# Swapping residues in a minibinder against PTS glucose transporter subunit IIA

The target is the PTS glucose transporter subunit IIA from Lactobacillus, or possibly one domain of it.

Target sequence: MMNLFKKLLNKSNSLDIKNNEIITPLAGKIVNLETVSDPLFAQQIMGKTIAIKTNKISDIVNAPITGKIKALYPTGHAFGIESDSGLEVLVHIGIDTVNAKGKGFKILEHNQGERVKAGTPMVKVDFGKLSKTYDMLVFVVITKNIASKVEFKSLTEVEDNQIISI

Starting binder: MSAFELVVEYVRRAAARLSEGGELFGGNISEEDLFKFFKKYVLEDEYPKLAEAIREAVEEMRRRREERQ

Here is the predicted structure of the unmutated complex.
Amino acid sequence: MMNLFKKLLNKSNSLDIKNNEIITPLAGKIVNLETVSDPLFAQQIMGKTIAIKTNKISDIVNAPITGKIKALYPTGHAFGIESDSGLEVLVHIGIDTVNAKGKGFKILEHNQGERVKAGTPMVKVDFGKLSKTYDMLVFVVITKNIASKVEFKSLTEVEDNQIISI
Amino acid sequence: MSAFELVVEYVRRAAARLSEGGELFGGNISEEDLFKFFKKYVLEDEYPKLAEAIREAVEEMRRRREERQ
């Protein structure tokens, strides 16, 4: 009762993320990029980046910003969203997971070009299965920034739907 | 746009950042390094197209650098 009522009362707040605000796509611990073995990840070659590690065996990876789905890989390992302000955020799930060819990924009811709100479920991921073969760090990358220069907060861990941008 | 086309856009932006920062033509980052990194985002049958996209992006940055001189 209270959870449903609270959910209805908070509906616009959880969906009222500003164009320049980024929420975490999943809960987990923030991993220092310097511990990632690929030096180009450490250099943040695609843009400002955080890496998130979950301890869950399975979880849903959510849209980090409100906007249009600019890319949604059919393998489910990556998707990108562009806001109306021109902010682009890419979520990349695991290292080399394109080679899983969709195994362990289930794209939830979305199509390329569709508008989504921050927090919308995007991909269901079997971290337990995939982690037997792959390093399952989840990368959140600002692939195109805006004039106000969105940054990530200095955090060590994140909870569901937490705002991670400044 | 396809997912591969978005990766091509990312390659172009990375090349521009590295060119502007001096890493691309200052000897620190090669086309081979870019390929090793970006192949993580594409399927194996897309590797030839990725290599071509990287070469084209680097050549475009070289052309722009030469025009400024």

Every structure and outcome here is computed rather than measured, with each effect drawn from comparing predicted interfaces.

## Along helices 1 and 2

The binder's Tyr10, in helix 1, packs against target Met46, Leu90 and Thr143. Is the Tyr10Pro mutant predicted to bind more strongly than the starting design?

No, the two are about equivalent, and the starting design remains the running best. Pro10 keeps only Met46, and the binder shifts: its Arg13 trades a salt bridge with target Glu88 for hydrogen bonds to the backbone of target Ile45 and Met46. These may offset the lost packing.

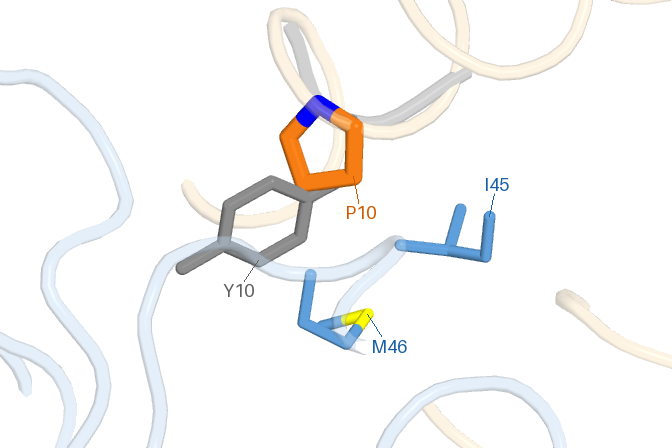
Tyr10Pro near target Ile45 and Met46, with the old binder laid onto the new pose; close-ups show the old side chain in gray, the new in orange and target residues in blue. Dashes in these pictures mark polar contacts in a single prediction; the discussion ignores those that don't recur across predictions.

In helix 2, binder Asp33 grazes target Leu40, while binder Tyr41 rests on target Met46 and His92 and hydrogen-bonds through its backbone to target Tyr73. Is predicted binding stronger or weaker with Asp33Tyr+Tyr41Ala?

Weaker, and the model cannot place the mutant with confidence. Alanine may be too short to cover Met46 and His92, though the bulky ring at position 33 could share the blame.

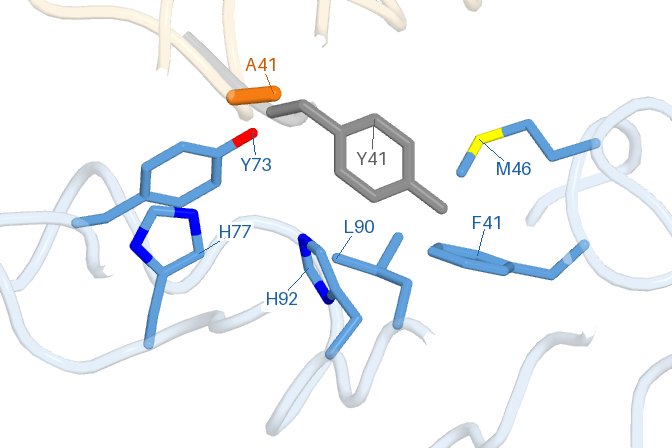
Tyr41Ala, with target Met46, Tyr73, His77 and His92.

Binder Arg17, in helix 1, brushes target Ile45, Met46 and Gly47, and binder Glu23 sits in a loop with no lasting target contact. Does Arg17Lys+Glu23Asp strengthen predicted binding?

No, it stays about the same, and the pair is not kept. Lys17 hydrogen-bonds to the backbone of target Gln44, while Asp23 finds no regular partner. Both swaps preserve charge at the edge of the interface, which probably explains the tolerance.

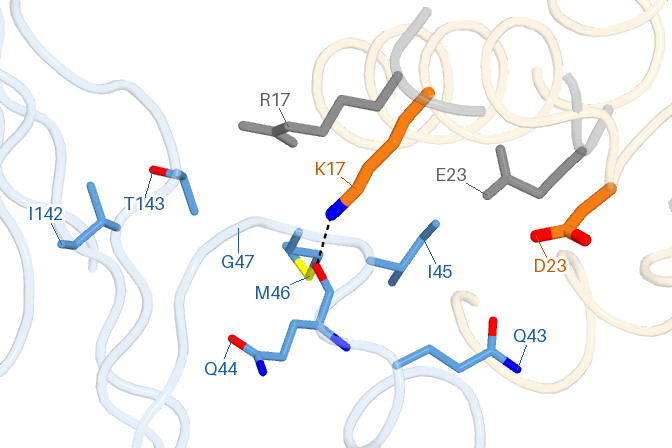
Arg17Lys+Glu23Asp, with target Gln43, Gln44, Ile45, Met46 and Gly47.

## The face of helix 2 and the start of helix 1

Binder Phe37 lies on a hydrophobic patch formed by target Leu40, Phe41, Ile45 and Met46. One turn earlier in helix 2, binder Leu34 lightly touches target Leu40 and Ile45. Would Leu34Arg+Phe37Leu be expected to damage the interface?

Yes, binding likely suffers, and no reliable pose emerges. Leucine keeps position 37 hydrophobic, whereas arginine brings a charge beside a nonpolar surface. That makes Arg34 a plausible culprit, but this mutant cannot separate the two.

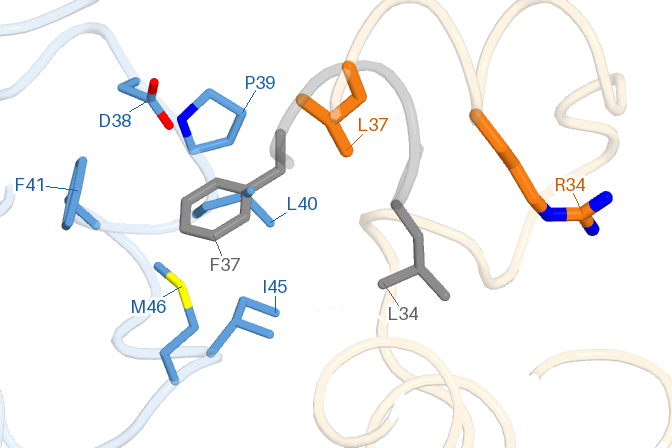
Leu34Arg+Phe37Leu, with target Leu40, Phe41, Ile45 and Met46.

Next to Phe37, the binder's Phe38 packs against target Met46. Is the Phe37Thr+Phe38Val mutant a stronger predicted binder than the running best?

No, it is far weaker, with no dependable placement on the target. Two large rings give way to short, beta-branched side chains, which probably leave the patch uncovered and also suit a helix less well.

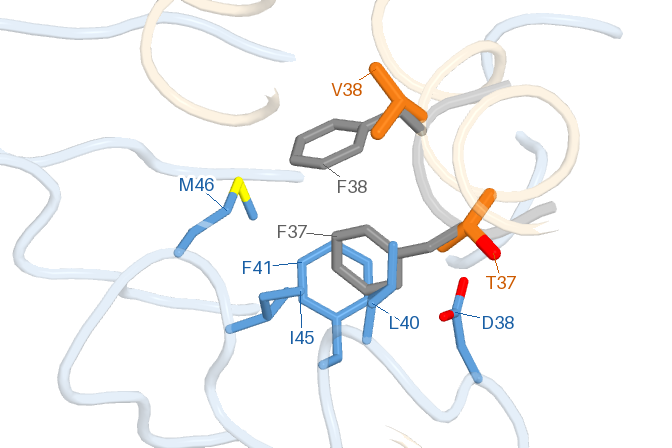
Phe37Thr+Phe38Val, with target Leu40, Phe41, Ile45 and Met46.

Binder Ala3, early in helix 1, sits against target Tyr73 and hydrogen-bonds to it through the backbone. Binder Lys39, in helix 2, just reaches target Val98. Which word fits the modelled binding of Ala3Leu+Lys39Leu, stronger or weaker?

Weaker, by a large margin, and the pose becomes uncertain. A methyl group lets helix 1 lie close to Tyr73, so leucine may crowd it. The swap at position 39 could also contribute.

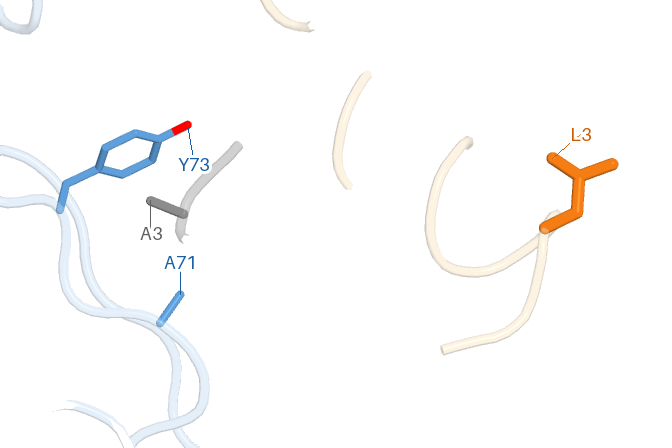
Ala3Leu beside target Ala71 and Tyr73, with the mutant laid onto the earlier design's pose.

Back in helix 2, binder Leu34 borders the hydrophobic patch and Phe37 covers it. Does Leu34Pro+Phe37Tyr strengthen binding in the model?

No, predicted binding gets weaker, and the mutant has no trustworthy pose. Proline lacks the backbone NH that a helix needs, and tyrosine brings a hydroxyl to a greasy surface. Either could be responsible.

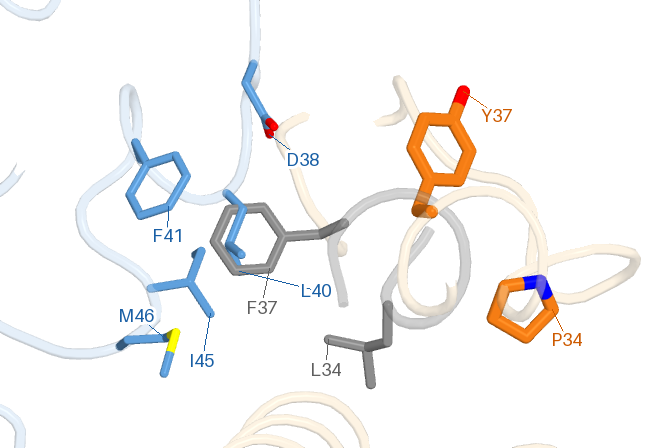
Leu34Pro+Phe37Tyr, with target Asp38, Leu40, Phe41, Ile45 and Met46.

## The end of helix 2 and the middle of helix 1

Binder Tyr41 lies against target Met46 and His92, with its backbone bonded to target Tyr73. Is Tyr41Met likely to harm the interface?

No, it is predicted to benefit binding, and this mutant becomes the running best. Met41 keeps the packing on Met46 and His92, though not the bond to Tyr73. Elsewhere, binder Glu9 gains a salt bridge with target Lys70 while nearing the like-charged target Glu88. A long, flexible side chain may fit here more easily than a rigid ring, while still offering the reach that alanine lacks.

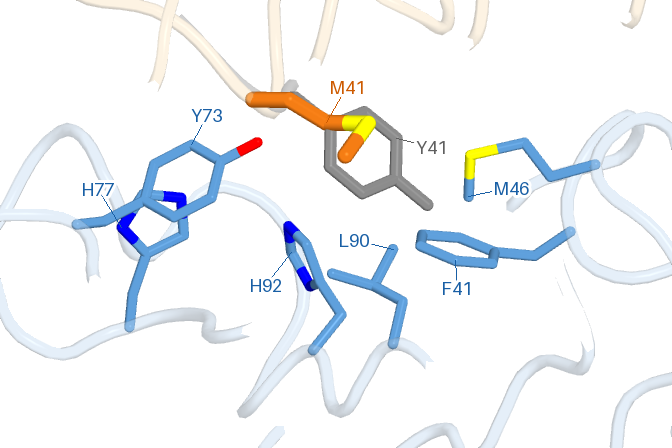
Tyr41Met, with target Met46, Tyr73, His77 and His92.

In helix 1, binder Tyr10 touches target Met46, Leu90 and Thr143. Binder Arg13 forms a salt bridge with target Glu88 but lies near the positive target Lys70 and Lys144. Does the Tyr10Asn+Arg13Asn mutant bind more strongly than the running best in the prediction?

No, it is about equivalent and is set aside. Asn10 keeps only Thr143, and Asn13 makes only glancing contact. Binder Glu9 and Lys40 gain salt bridges with target Lys144 and Asp96, respectively. Removing arginine sheds repulsion along with attraction, so the effects may cancel.

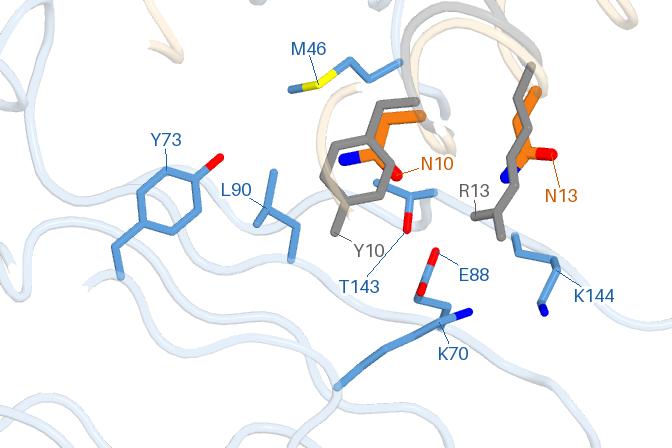
Tyr10Asn+Arg13Asn, with target Met46, Lys70, Glu88, Thr143 and Lys144.

Binder Lys40, in helix 2, forms a salt bridge with target Asp38 and leans on target Asp96, while the binder's loop residue Glu23 has no consistent partner. Does Glu23Arg+Lys40Gly make predicted binding stronger or weaker?

Stronger, and both swaps enter the running best. Arg23 hydrogen-bonds to target Gln43. Gly40 gives up the salt bridge and only skims target His77, His92, Asp96, Thr97 and Val98. Dropping the long side chain may let helix 2 settle closer, but neither swap is tested alone.

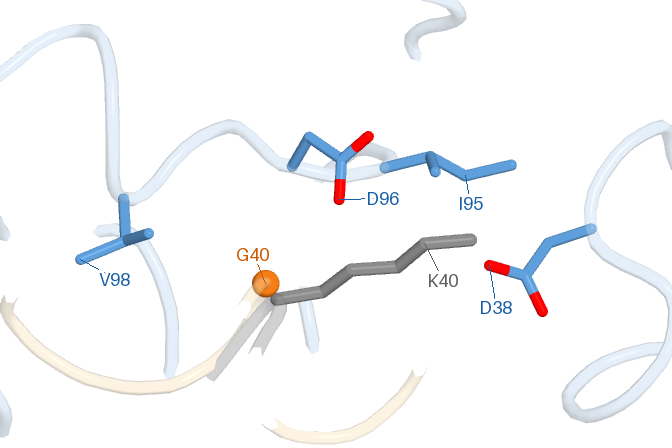
Lys40Gly, with target Asp38, Ile95, Asp96 and Val98.

Binder Val42, in the loop after helix 2, makes light contact with target Tyr73 and Val98. Does Val42Gly improve modelled binding?

No, it gets much weaker, and the model finds no convincing pose. Such slight contacts do not explain so large a loss. Glycine may loosen the loop that positions the neighbouring Met41.

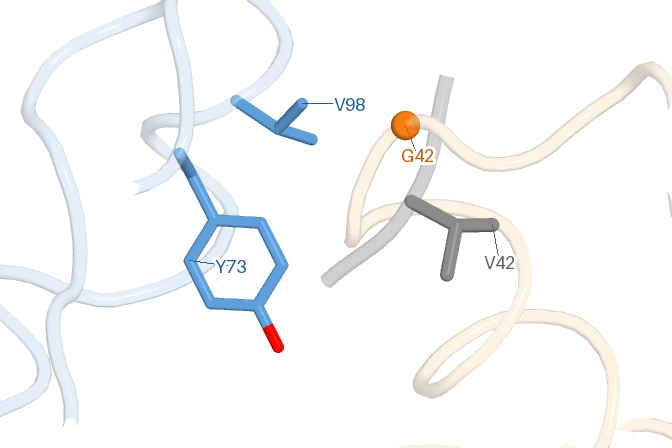
Val42Gly, with target Tyr73 and Val98.

## The target's strands and hydrophobic patch

In helix 1, binder Leu6 packs on the strand residues Lys70 and Ala71 of the target, and binder Ala14 touches target Ile45. Would you expect Leu6Phe+Ala14Ser to damage the interface?

No, binding likely benefits, and the pair joins the running best. Phe6 spans target Ala71, Tyr73 and Gln112, and Ser14 hydrogen-bonds to the backbone of target Ile45. Binder Phe37 and Phe38 also extend their packing, although binder Arg23 loses its bond to target Gln43. The broader ring and the added hydroxyl are both plausible sources of the gain.

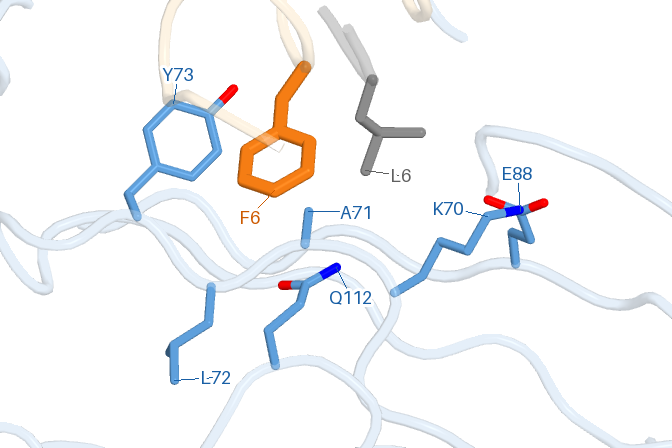
Leu6Phe, with target Lys70, Ala71, Tyr73 and Gln112.

Binder Phe37 now contacts target Pro39, Leu40, Gln43 and Ile45. Is the Phe37Leu mutant predicted to bind more strongly than the running best?

No, they are about equal, so phenylalanine stays. Leu37 keeps Pro39, Leu40 and Ile45, losing only Gln43. Hydrophobic bulk seems to matter more here than aromaticity. This adds to the suspicion of Arg34 in Leu34Arg+Phe37Leu, although the surrounding design has since changed.

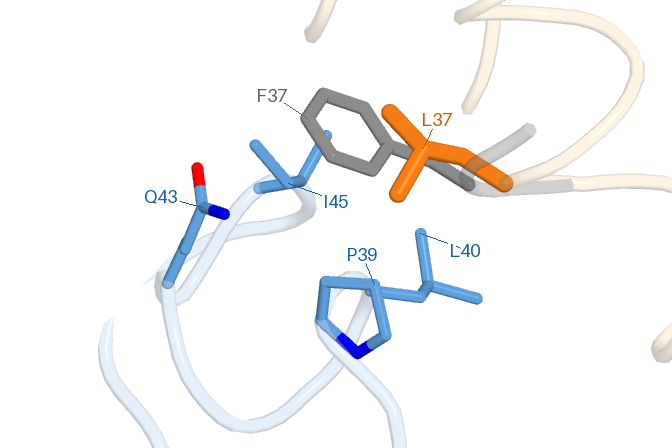
Phe37Leu, with target Pro39, Leu40, Gln43 and Ile45.

Binder Tyr10 still packs on target Met46, Leu90 and Thr143, whereas binder Ala51, in helix 3, makes no regular target contact. Stronger or weaker: which describes the predicted binding of Tyr10Leu+Ala51Arg?

Stronger, and both swaps are carried forward. Leu10 keeps only Thr143, and Arg51 has no steady partner. Binder Phe6 picks up target Glu88, and the packing of binder Phe37 shifts toward target Asp38. These contacts do not clearly explain the gain, and neither swap can take sole credit. Together with the proline and asparagine mutants, the result suggests that the tyrosine ring is dispensable.

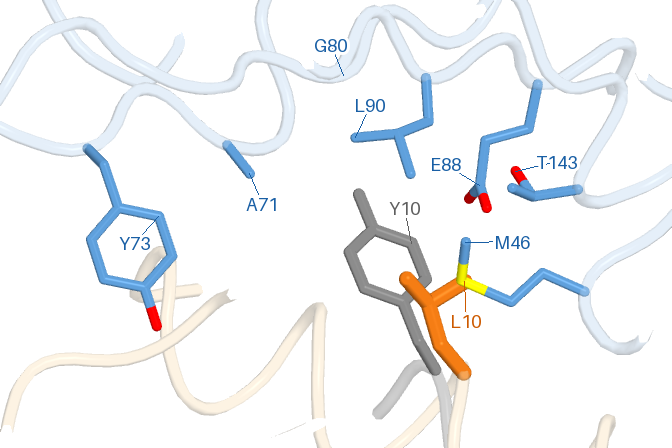
Tyr10Leu, with target Met46, Glu88, Leu90 and Thr143.

## Around target Tyr73

Binder Ala3 nestles against target Ala71 and Tyr73. Does Ala3His strengthen predicted binding?

No, binding gets weaker in the model, and alanine stays. His3 packs on target Leu72, Tyr73 and Pro74 and hydrogen-bonds to target Gln112 and the Leu72 backbone. However, binder Val42 and Leu43 lose their hold on Tyr73, and the backbone bond of binder Met41 moves from target His77 to Tyr73. As the leucine mutant also hints, a larger residue here may disturb the close fit around Tyr73.

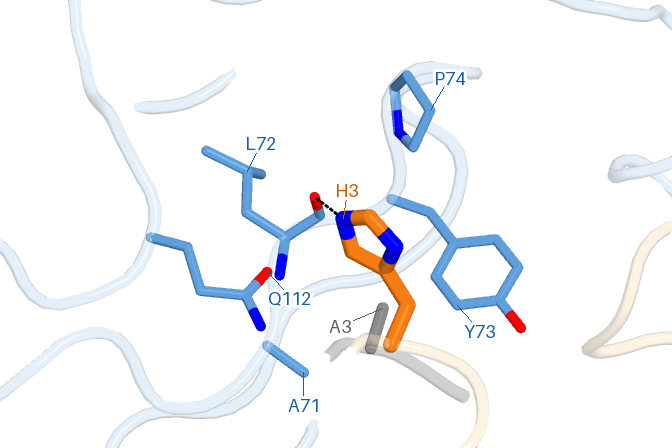
Ala3His, with target Ala71, Leu72, Tyr73, Pro74 and Gln112.

The binder's loop residue Leu43 packs on target Tyr73, and its Glu46, in helix 3, hydrogen-bonds to the same residue. Is Leu43Val+Glu46Asp expected to hurt the interface?

Yes, binding likely suffers, and the running best is unchanged. Neither new residue holds a target contact. Binder Val42 also lets go of Tyr73 and binder Met41 loses its bond to target His77, although binder Arg17 gains packing on target Ile45. Each swap keeps the chemistry but removes a carbon, probably leaving too little reach.

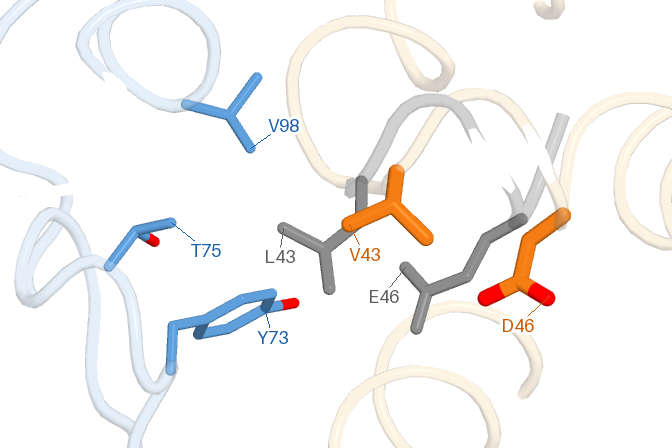
Leu43Val+Glu46Asp, with target Tyr73, Thr75 and Val98.

## What this target wants

The best design overall carries Leu6Phe+Tyr10Leu+Ala14Ser+Glu23Arg+Lys40Gly+Tyr41Met+Ala51Arg. It is predicted to bind far better than the starting design, with a confidently modelled interface.

Final binder: MSAFEFVVELVRRSAARLSEGGRLFGGNISEEDLFKFFKGMVLEDEYPKLREAIREAVEEMRRRREERQ

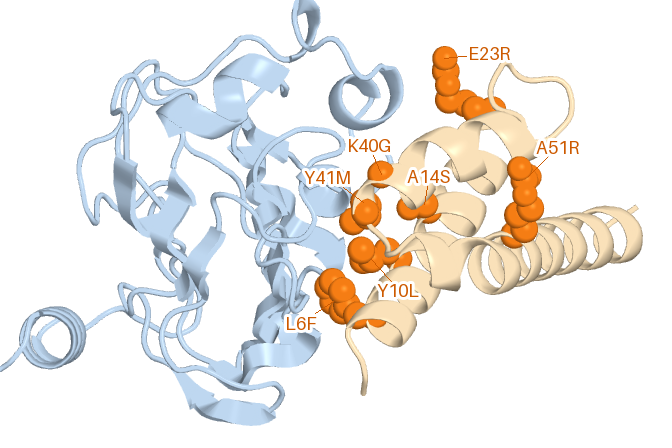
The final complex, with the target in pale blue, the binder in pale orange and the side chains that differ from the start as orange spheres.

The predictions favor hydrophobic cover for target Leu40, Phe41, Ile45 and Met46. Binder Phe37 and Phe38 supply it, and leucine also serves at position 37. At binder position 41, they prefer methionine to tyrosine against target Met46 and His92.

Around target Tyr73, they favor a small Ala3, a retained Val42 and the full reach of Leu43 and Glu46 on the binder. Binder Phe6 on the target's strands, Ser14 bonding to the backbone of target Ile45, and Gly40 all belong to the favored design, though each arrives with a second swap. Binder positions 10, 13 and 17 appear more forgiving.

The predictions argue against bulk at binder position 3, glycine at 42, and shortening 37 and 38 or 43 and 46 together. Less certainly, since they are tested only in pairs, they also disfavor alanine at 41 and arginine or proline at 34.